The target is an acyl carrier protein from Actinomycetes, or possibly one domain of it. The site is a largely helical surface with adjoining loops, where hydrophobic side chains lie among charged ones.

Target sequence: MDRVYDRLVTLLSDKFEVDPGQIGPDVTLDELALDSLAVVELYVTLQEEWQVPLDDSAAAADLTVTDVARAVTALLDTTGPSTGHEAVQ

The starting binder is an antibody Fv: VH: EVQLVQSGAEVKKPGSSVKVSCKASGGSFKWNIFSWVRQAPGQGLEWMGGIVLVGNATNYAQKFQGRVTITADESTSTAYMELSSLRSEDTAVYYCARLDITPDLGYSWGQGTLVTVSS VL: NFMLTQPHSVSESPGKTVTISCTRSSGVIGDNDVYWYQQRPGSAPTTVIYRNNKRPSGVPDRFSGSIDSSSNSASLTISGLKTEDEADYYCQSSESPFHPKVFGGGTKLTVL

Computed backbone of the complex, before any changes:
């Protein structure tokens, strides 16, 4: 269970109008027909929603949905309970 | 496949600082997480902190907060750890360890850097 | 905040099987992946098991990892034990998937 992955799937279907039936963990962003501008918009959206410093210069269309979710999760690990921004214990 | 080469051993006086480098070759540097782990003589492994390069974001163990700074230079594919206000109990081998966010195949470890703090 | 507890030392004869345990004090062992590192004397650690039960390329299949939810522990099993396996072994887990915030105390494996 991965709440970042689940939210990313919802964003792709709702905001980026990707057919939900085409979204899967090993599917790349370009297989979902996101062009380079859409991938940057996705990264900016993720930065804002999760309050993480995801660098949009690292955006690439050959990343899978799981790859993107793992990047957000790694950054959330640096902003977790030790920073005081999220609920602790 | 990924190689990590750390800077050489150092002898330091109490109260000074040390900066250890860790040069990565192979792989995609931007998609790395670097951790710094130390090992005092005869002791186990102790995590000091790390950096997530896709956002240049750091996290430090509470024990080292305020004394450790972890940075990276993408143009040279090099991660750094600087430890200030050195004490004799900081004598240890300092390791960098690298993890790819994708694919996660576990950490690759540098050869270690001995830092000896003595007067 | 949790601890990982390993036996201080284990020993076994060449050709036999040894199991090294790693017990998590709080939280659930399987909620975050467990990693195992081998450290020979004078050498840097190397990964022998990642993500609970996976072997990096070059690690022999006689090394295996497992999770036991009932004892809240992970195990490293080394079958067909060889003298070159004599080393310190550390388990590692975390409260988050990407930072090795918690190491076990280490287990010295002696091959007699």
């Amino acid at each position: 269970m991965d709440r970042v992955y689940d939210r990313l799937v919802t964003l792709l279907s709702d905001k980026f109008e990707v057919d939900p039936g085409q979204i899967g963990p090993d599917v790349t962003l370009d297989e979902l027909a996101l062009d380079s501008l859409a991938v940057v918009e996705l990264y900016v959206t993720l930065q804002e929603e999760w309050q993480v410093p995801l660098d949009d210069s690292a955006a690439a269309a050959d990343l899978t949905v799981t790859d993107v979710a793992r990047a957000v999760t790694a950054l959330l690990d640096t902003t977790g309970p030790s920073t005081g921004h999220e609920a602790v214990q | 496949e990924v190689q990590l080469v750390q800077s050489g051993a150092e002898v330091k006086k109490p109260g000074s600082s040390v900066k250890v480098s860790c040069k990565a070759s192979g792989g995609s540097f931007k998609w790395n997480i670097f951790s710094w782990v130390r090992q005092a003589p005869g002791q186990g492994l102790e995590w000091m902190g790390g950096i997530v390069l896709v956002g240049n974001a750091t996290n430090y163990a509470q024990k080292f907060q305020g004394r450790v700074t972890i940075t990276a230079d993408e143009s040279t594919s090099t991660a750094y750890m600087e430890l200030s206000s050195l004490r004799s109990e900081d004598t240890a081998v300092y390791y960098c360890a690298r993890l790819d966010i994708t694919p996660d195949l576990g950490y690759s470890w540098g050869q270690g850097t001995l830092v000896t703090v003595s007067s | 905040n949790f601890m990982l507890t390993q036996p201080h030392s284990v020993s076994e004869s060449p050709g036999k099987t040894v199991t090294i345990s790693c017990t998590r004090s709080s939280g659930v062992i399987g909620d975050n992946d467990v990693y195992w590192y081998q450290q020979r004397p004078g050498s840097a650690p190397t990964t022998v098991i990642y993500r609970n039960n996976k072997r990096p390329s070059g690690v022999p299949d006689r090394f295996s990892g497992s999770i036991d939810s009932s004892s809240n522990s992970a195990s490293l099993t080394i079958s067909g034990l060889k003298t070159e396996d004599e080393a310190d072994y550390y388990c590692q887990s975390s409260e988050s998937p990407f930072h090795p915030k918690v190491f076990g105390g280490g287990t010295k494996l002696t091959v007699l």

Numbering runs sequentially along each chain. Nothing here is measured in a lab: structures and outcomes alike are computed predictions. Each round mutates the template, the best design so far.

Heavy Val52, in CDR-H2, rests against target Ala74 and Leu75. Is heavy p.Val52Thr a help, a hindrance or neither for binding?

A large predicted hindrance, leaving no reliable pose. Threonine is about valine's size, so the likely problem is a hydroxyl on a hydrophobic patch.

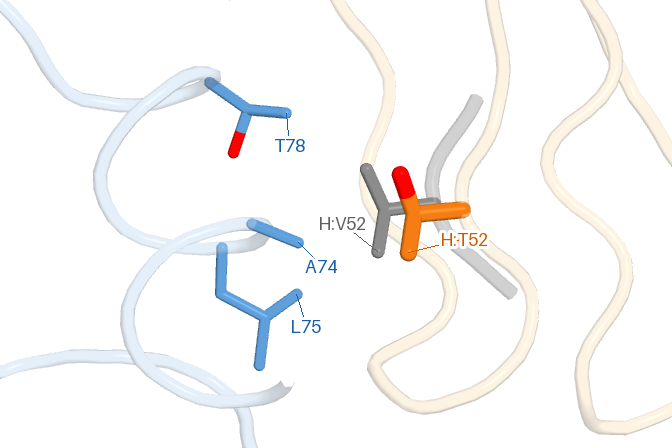
Heavy p.Val52Thr is overlaid on the template pose, old side chain gray and new orange, with target Ala74, Leu75 and Thr78 in blue. The close-ups each come from a single predicted structure, whose polar contacts are dashed; the text counts only contacts that most of the models share.

Heavy Gly55 (CDR-H2) grazes target Pro53, Asp55 and Leu75, while heavy Thr102 (CDR-H3) hydrogen-bonds to target Asp67. Is heavy p.Gly55Leu/p.Thr102Arg a good idea or a bad one?

A bad idea: predicted binding drops sharply, and no convincing pose emerges. Leucine may crowd the space around glycine, but this round cannot separate the mutations.

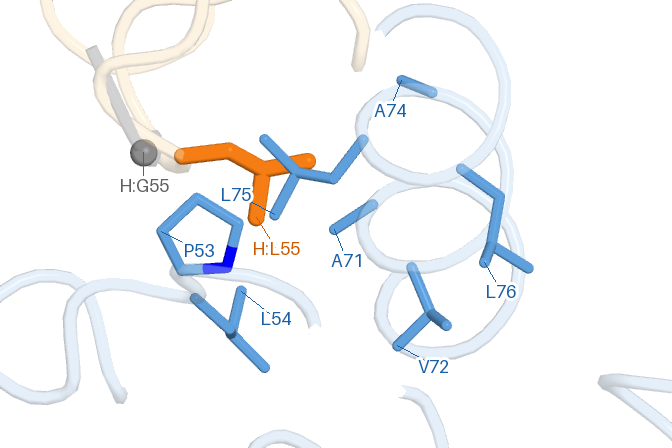
Heavy p.Gly55Leu is overlaid on the template pose near target Pro53, Leu54 and Leu75.

Heavy Thr102 still meets target Asp67, and light His99 (CDR-L3) brushes target Asp77 and Thr78. What is the net effect of heavy p.Thr102Arg/light p.His99Ser?

A large net gain in predicted binding, and both mutations enter the template. The pose shifts: Arg102 lies against target Leu63 and Asp67, Ser99 skims Asp77, and heavy Asp104 loses its salt bridge to target Arg70. A long, positive side chain plausibly suits this partly acidic patch, though neither mutation can claim sole credit. Leu55 now looks the likelier culprit in the previous round.

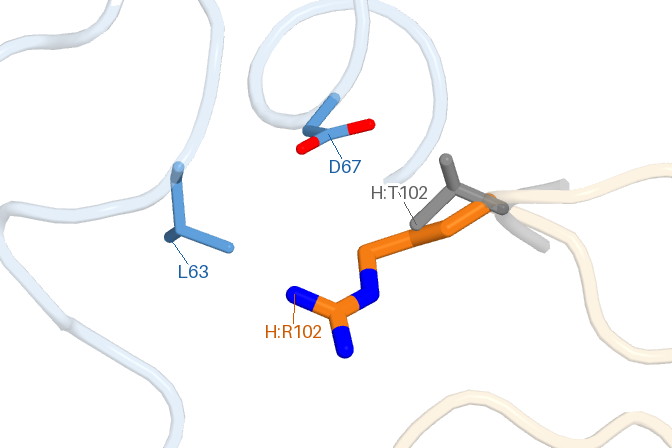
Heavy p.Thr102Arg is shown with target Leu63 and Asp67.

Heavy Asp104 (CDR-H3) now only grazes target Arg70, while light Ser96 (CDR-L3) hydrogen-bonds to target Asp77. What would you expect from heavy p.Asp104Gly/light p.Ser96Gly?

Expect weaker binding. Gly104 remains marginal, and Gly96 scarcely reaches Asp77. The lost hydrogen bond may be responsible, as may looser loops.

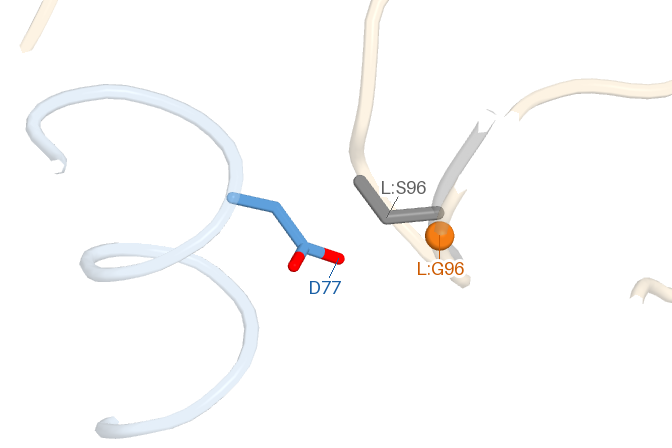
Light p.Ser96Gly is shown with target Asp77.

Heavy Lys30 (CDR-H1) forms a salt bridge with target Asp55. Heavy Val54 (CDR-H2) shares a backbone hydrogen bond with that aspartate and nestles against target Ala71 and Leu75. Would heavy p.Lys30Gly/p.Val54Leu beat the template?

Probably not; it is predicted to fall far short, without a dependable pose. Either the missing charge or the added bulk could be the cause.

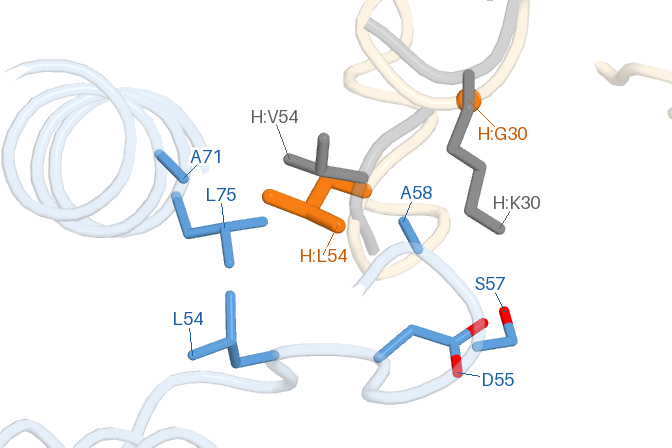
Heavy p.Lys30Gly/p.Val54Leu appears with target Asp55, Ala58, Ala71 and Leu75.

Light Val28 (CDR-L1) has no lasting contact with the target. If you introduce light p.Val28Ser, does binding go down?

Yes, predicted binding drops. Ser28 makes no steady contact either. Elsewhere, heavy Ile101 gains contact with target Ala71 and heavy Arg102 a salt bridge to target Asp62, while heavy Trp31 leaves target Asp67. These changes do not explain the loss.

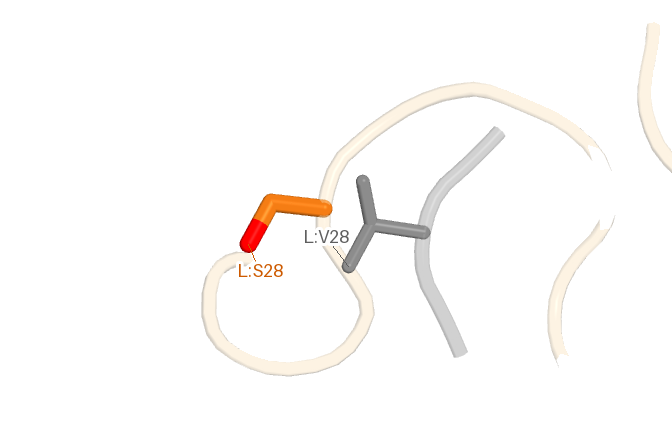
Light p.Val28Ser is shown with no target residue near enough to draw.

Heavy Val54 holds the backbone of target Asp55 and touches target Ala71 and Leu75. What is your verdict on heavy p.Val54Leu alone: help, hindrance or neither?

A large hindrance, by prediction. The pose shifts, and Leu54 keeps only Ala71 of those partners. The longer side chain probably fits poorly and pulls the backbones apart, which could account for the earlier loss without involving heavy Lys30.

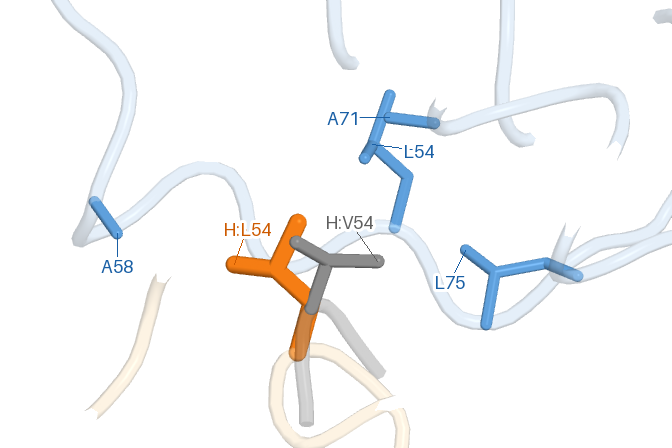
Heavy p.Val54Leu is shown with target Leu54, Ala58, Ala71 and Leu75.

Heavy Ile33 (CDR-H1) lightly touches target Ala74, and light Ser96 hydrogen-bonds to target Asp77. Is heavy p.Ile33Asn/light p.Ser96Phe a good or bad idea?

A bad idea; modelled binding falls steeply, with no trustworthy pose. Phenylalanine cannot supply serine's hydrogen bond, and asparagine may disturb packing beneath the loops. Their shares are unknown.

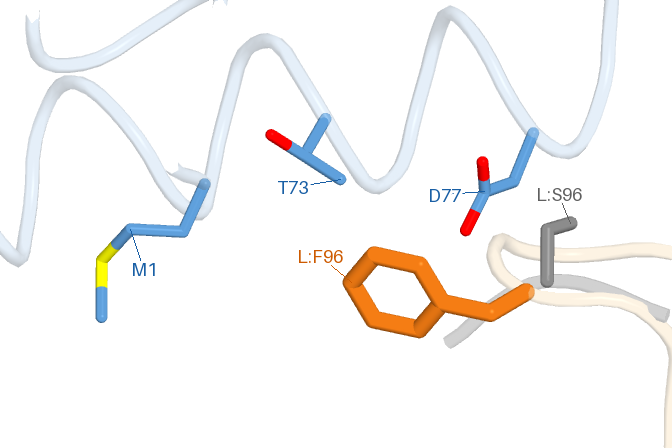
Light p.Ser96Phe is overlaid on the template pose near target Met1, Thr73 and Asp77.

Heavy Ile101 (CDR-H3) hydrogen-bonds through its backbone to target Arg70. What is the net effect of heavy p.Ile101Thr?

A large net loss in predicted binding, and the pose becomes uncertain. Threonine offers the same backbone, so isoleucine's hydrophobic bulk probably helps seat the loop against the helix.

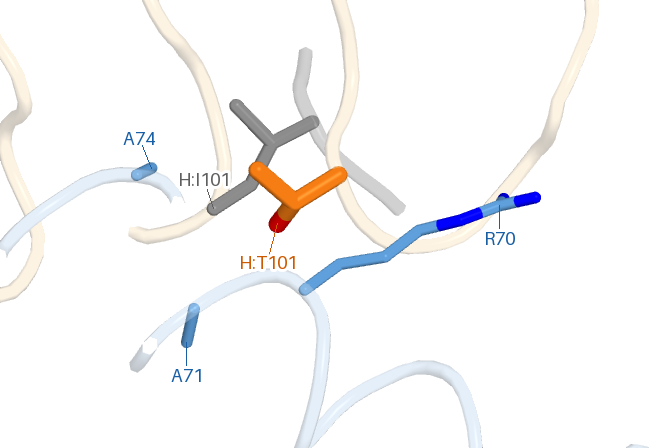
Heavy p.Ile101Thr appears with target Arg70, Ala71 and Ala74.

Heavy Val54 engages target Asp55, Ala71 and Leu75, while neighbouring heavy Gly55 skims target Pro53, Asp55 and Leu75. What would you expect from heavy p.Val54Leu/p.Gly55Val?

Expect much weaker binding, with no settled pose. Leu54 is already unfavourable alone, and Val55 fails to rescue it. This turn seems to have little spare room.

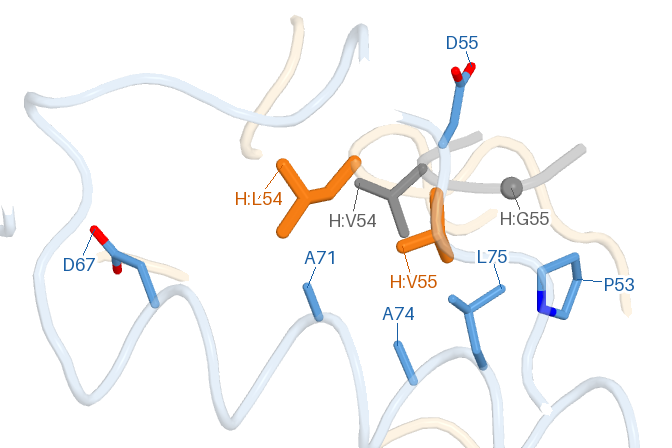
Heavy p.Val54Leu/p.Gly55Val appears with target Pro53, Asp55, Ala71 and Leu75.

Light Arg51 (CDR-L2) sits close to target Arg70. Assuming light p.Arg51Asn were built, would it beat the template?

Most likely, yes: predicted binding improves, and the mutation is kept. Asn51 has no persistent target contact, so the benefit probably comes from removing repulsion between two positive charges.

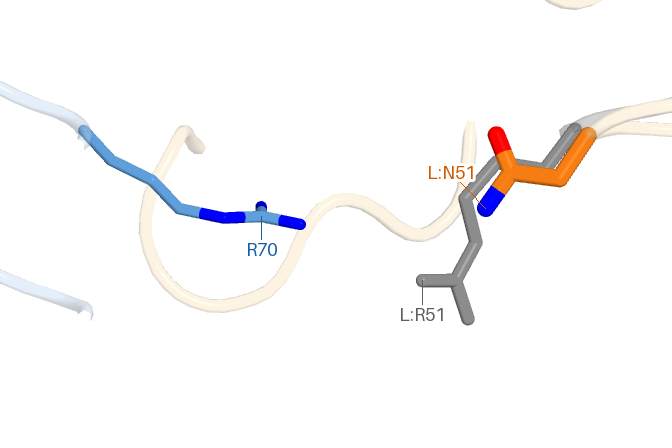
Light p.Arg51Asn is shown with target Arg70.

Light Ser96 retains its hydrogen bond to target Asp77. If you introduce light p.Ser96Arg, does binding go down?

No, it is predicted to go up, and Arg96 joins the template. It hydrogen-bonds to the backbone of target Asp77 and lies along Asp77 and Gly80. As the pose shifts, heavy Arg102 gains a salt bridge and a hydrogen bond to target Asp62, and heavy Asp104 settles against target Arg70, though heavy Ile101 leaves target Ala74. Arginine's reach apparently preserves a polar anchor while extending contact into the loop.

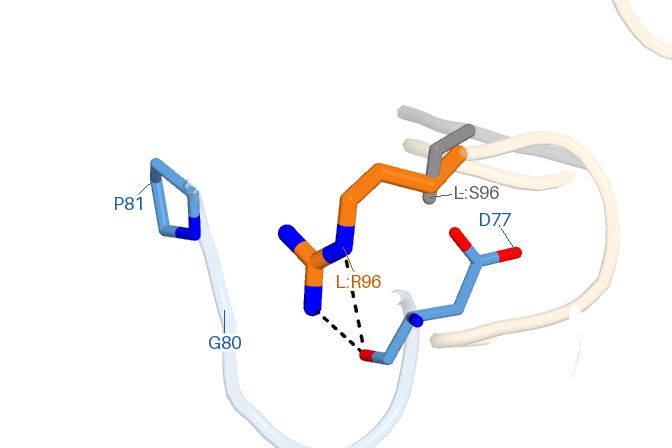
Light p.Ser96Arg is shown with target Asp77, Gly80 and Pro81.

Heavy Asp104 now forms a salt bridge with target Arg70, and light Arg96 holds target Asp77 and Gly80. Is heavy p.Asp104Gly/light p.Arg96Asn a help, a hindrance or neither?

A large predicted hindrance. Gly104 hardly reaches Arg70, Asn96 touches Asp77 without a hydrogen bond, and heavy Arg102 lets go of target Asp62. Losing several polar links probably explains the fall, but neither mutation is isolated.

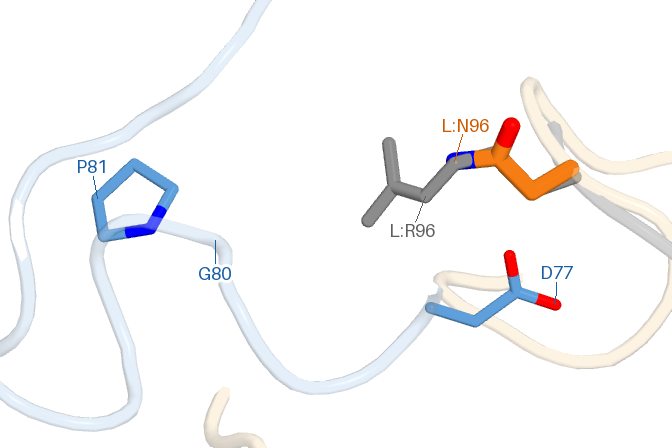
Light p.Arg96Asn is shown with target Asp77, Gly80 and Pro81.

Heavy Pro103 (CDR-H3) makes no consistent target contact. Is heavy p.Pro103Arg a good idea or a bad one?

A good idea: predicted affinity rises, and the mutation is carried forward. Arg103 has no steady partner either, although heavy Trp31 regains contact with target Asp67. A change in loop shape or attraction to the acidic target is possible, but the contacts do not settle it.

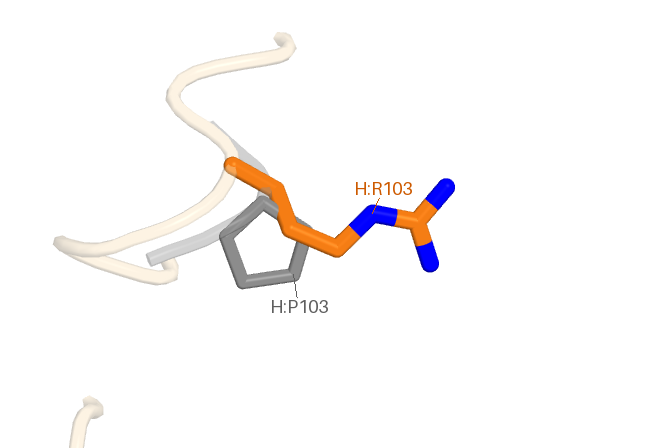
Heavy p.Pro103Arg is shown with no target residue near enough to draw.

Heavy Val52 still rests on target Ala74 and Leu75. What is the net effect of heavy p.Val52Phe?

A large net loss in computed binding, so valine stays. Phe52 keeps only Leu75, and heavy Val54 comes away from target Ala71 and Leu75. The ring probably props the loop off the helix.

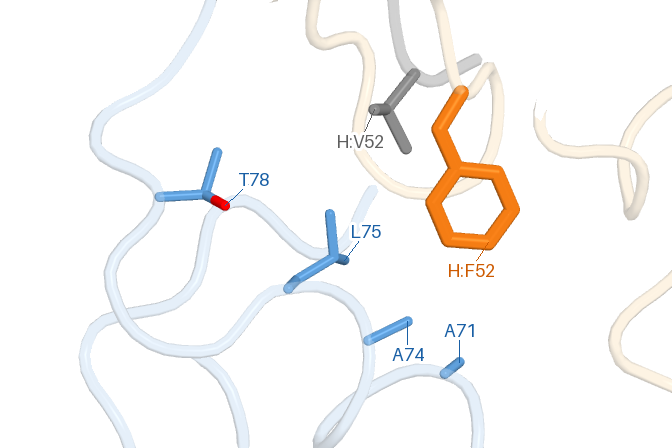
Heavy p.Val52Phe appears with target Ala71, Ala74, Leu75 and Thr78.

The best design overall carries heavy p.Thr102Arg/p.Pro103Arg and light p.Arg51Asn/p.Ser96Arg/p.His99Ser. It has a confidently modelled interface and is predicted to bind far better than the start.

Its sequence: VH: EVQLVQSGAEVKKPGSSVKVSCKASGGSFKWNIFSWVRQAPGQGLEWMGGIVLVGNATNYAQKFQGRVTITADESTSTAYMELSSLRSEDTAVYYCARLDIRRDLGYSWGQGTLVTVSS VL: NFMLTQPHSVSESPGKTVTISCTRSSGVIGDNDVYWYQQRPGSAPTTVIYNNNKRPSGVPDRFSGSIDSSSNSASLTISGLKTEDEADYYCQSSERPFSPKVFGGGTKLTVL

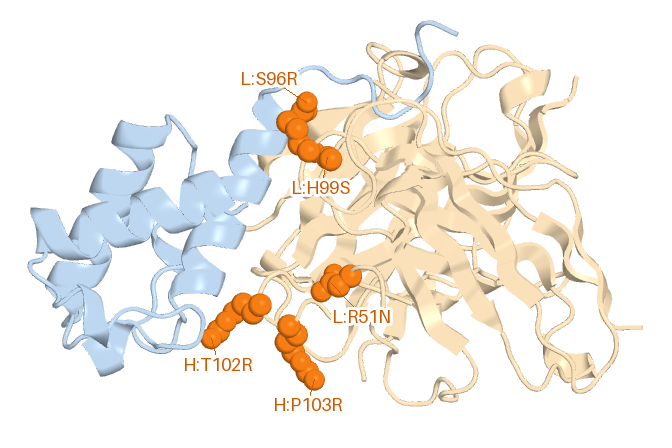
The final complex shows the target in pale blue and the binder in pale orange, with side chains that differ from the start as orange spheres.

Against this target, the predictions favour a closely fitted hydrophobic centre. Heavy Val52 and Val54 suit the patch around target Ala71, Ala74 and Leu75, and heavy position 101 prefers isoleucine to threonine. Heavy Trp31 and light Phe98 add aromatic packing, though neither is varied here.

Around that centre, they favour complementary charge and hydrogen bonds: arginine at heavy 102 for target Asp62 and Asp67, arginine at light 96 for target Asp77 and the following loop, and a neutral residue at light 51 near target Arg70. Heavy Lys30 and Asp104 form salt bridges to target Asp55 and Arg70 respectively, but neither is tested alone. Heavy Arg103 and light Val28 are preferred despite lacking steady contacts.

The predictions argue against a polar or bulky residue at heavy 52, extra bulk at heavy 54 and probably 55, positive charge beside target Arg70, and giving up the hydrogen bond at light 96.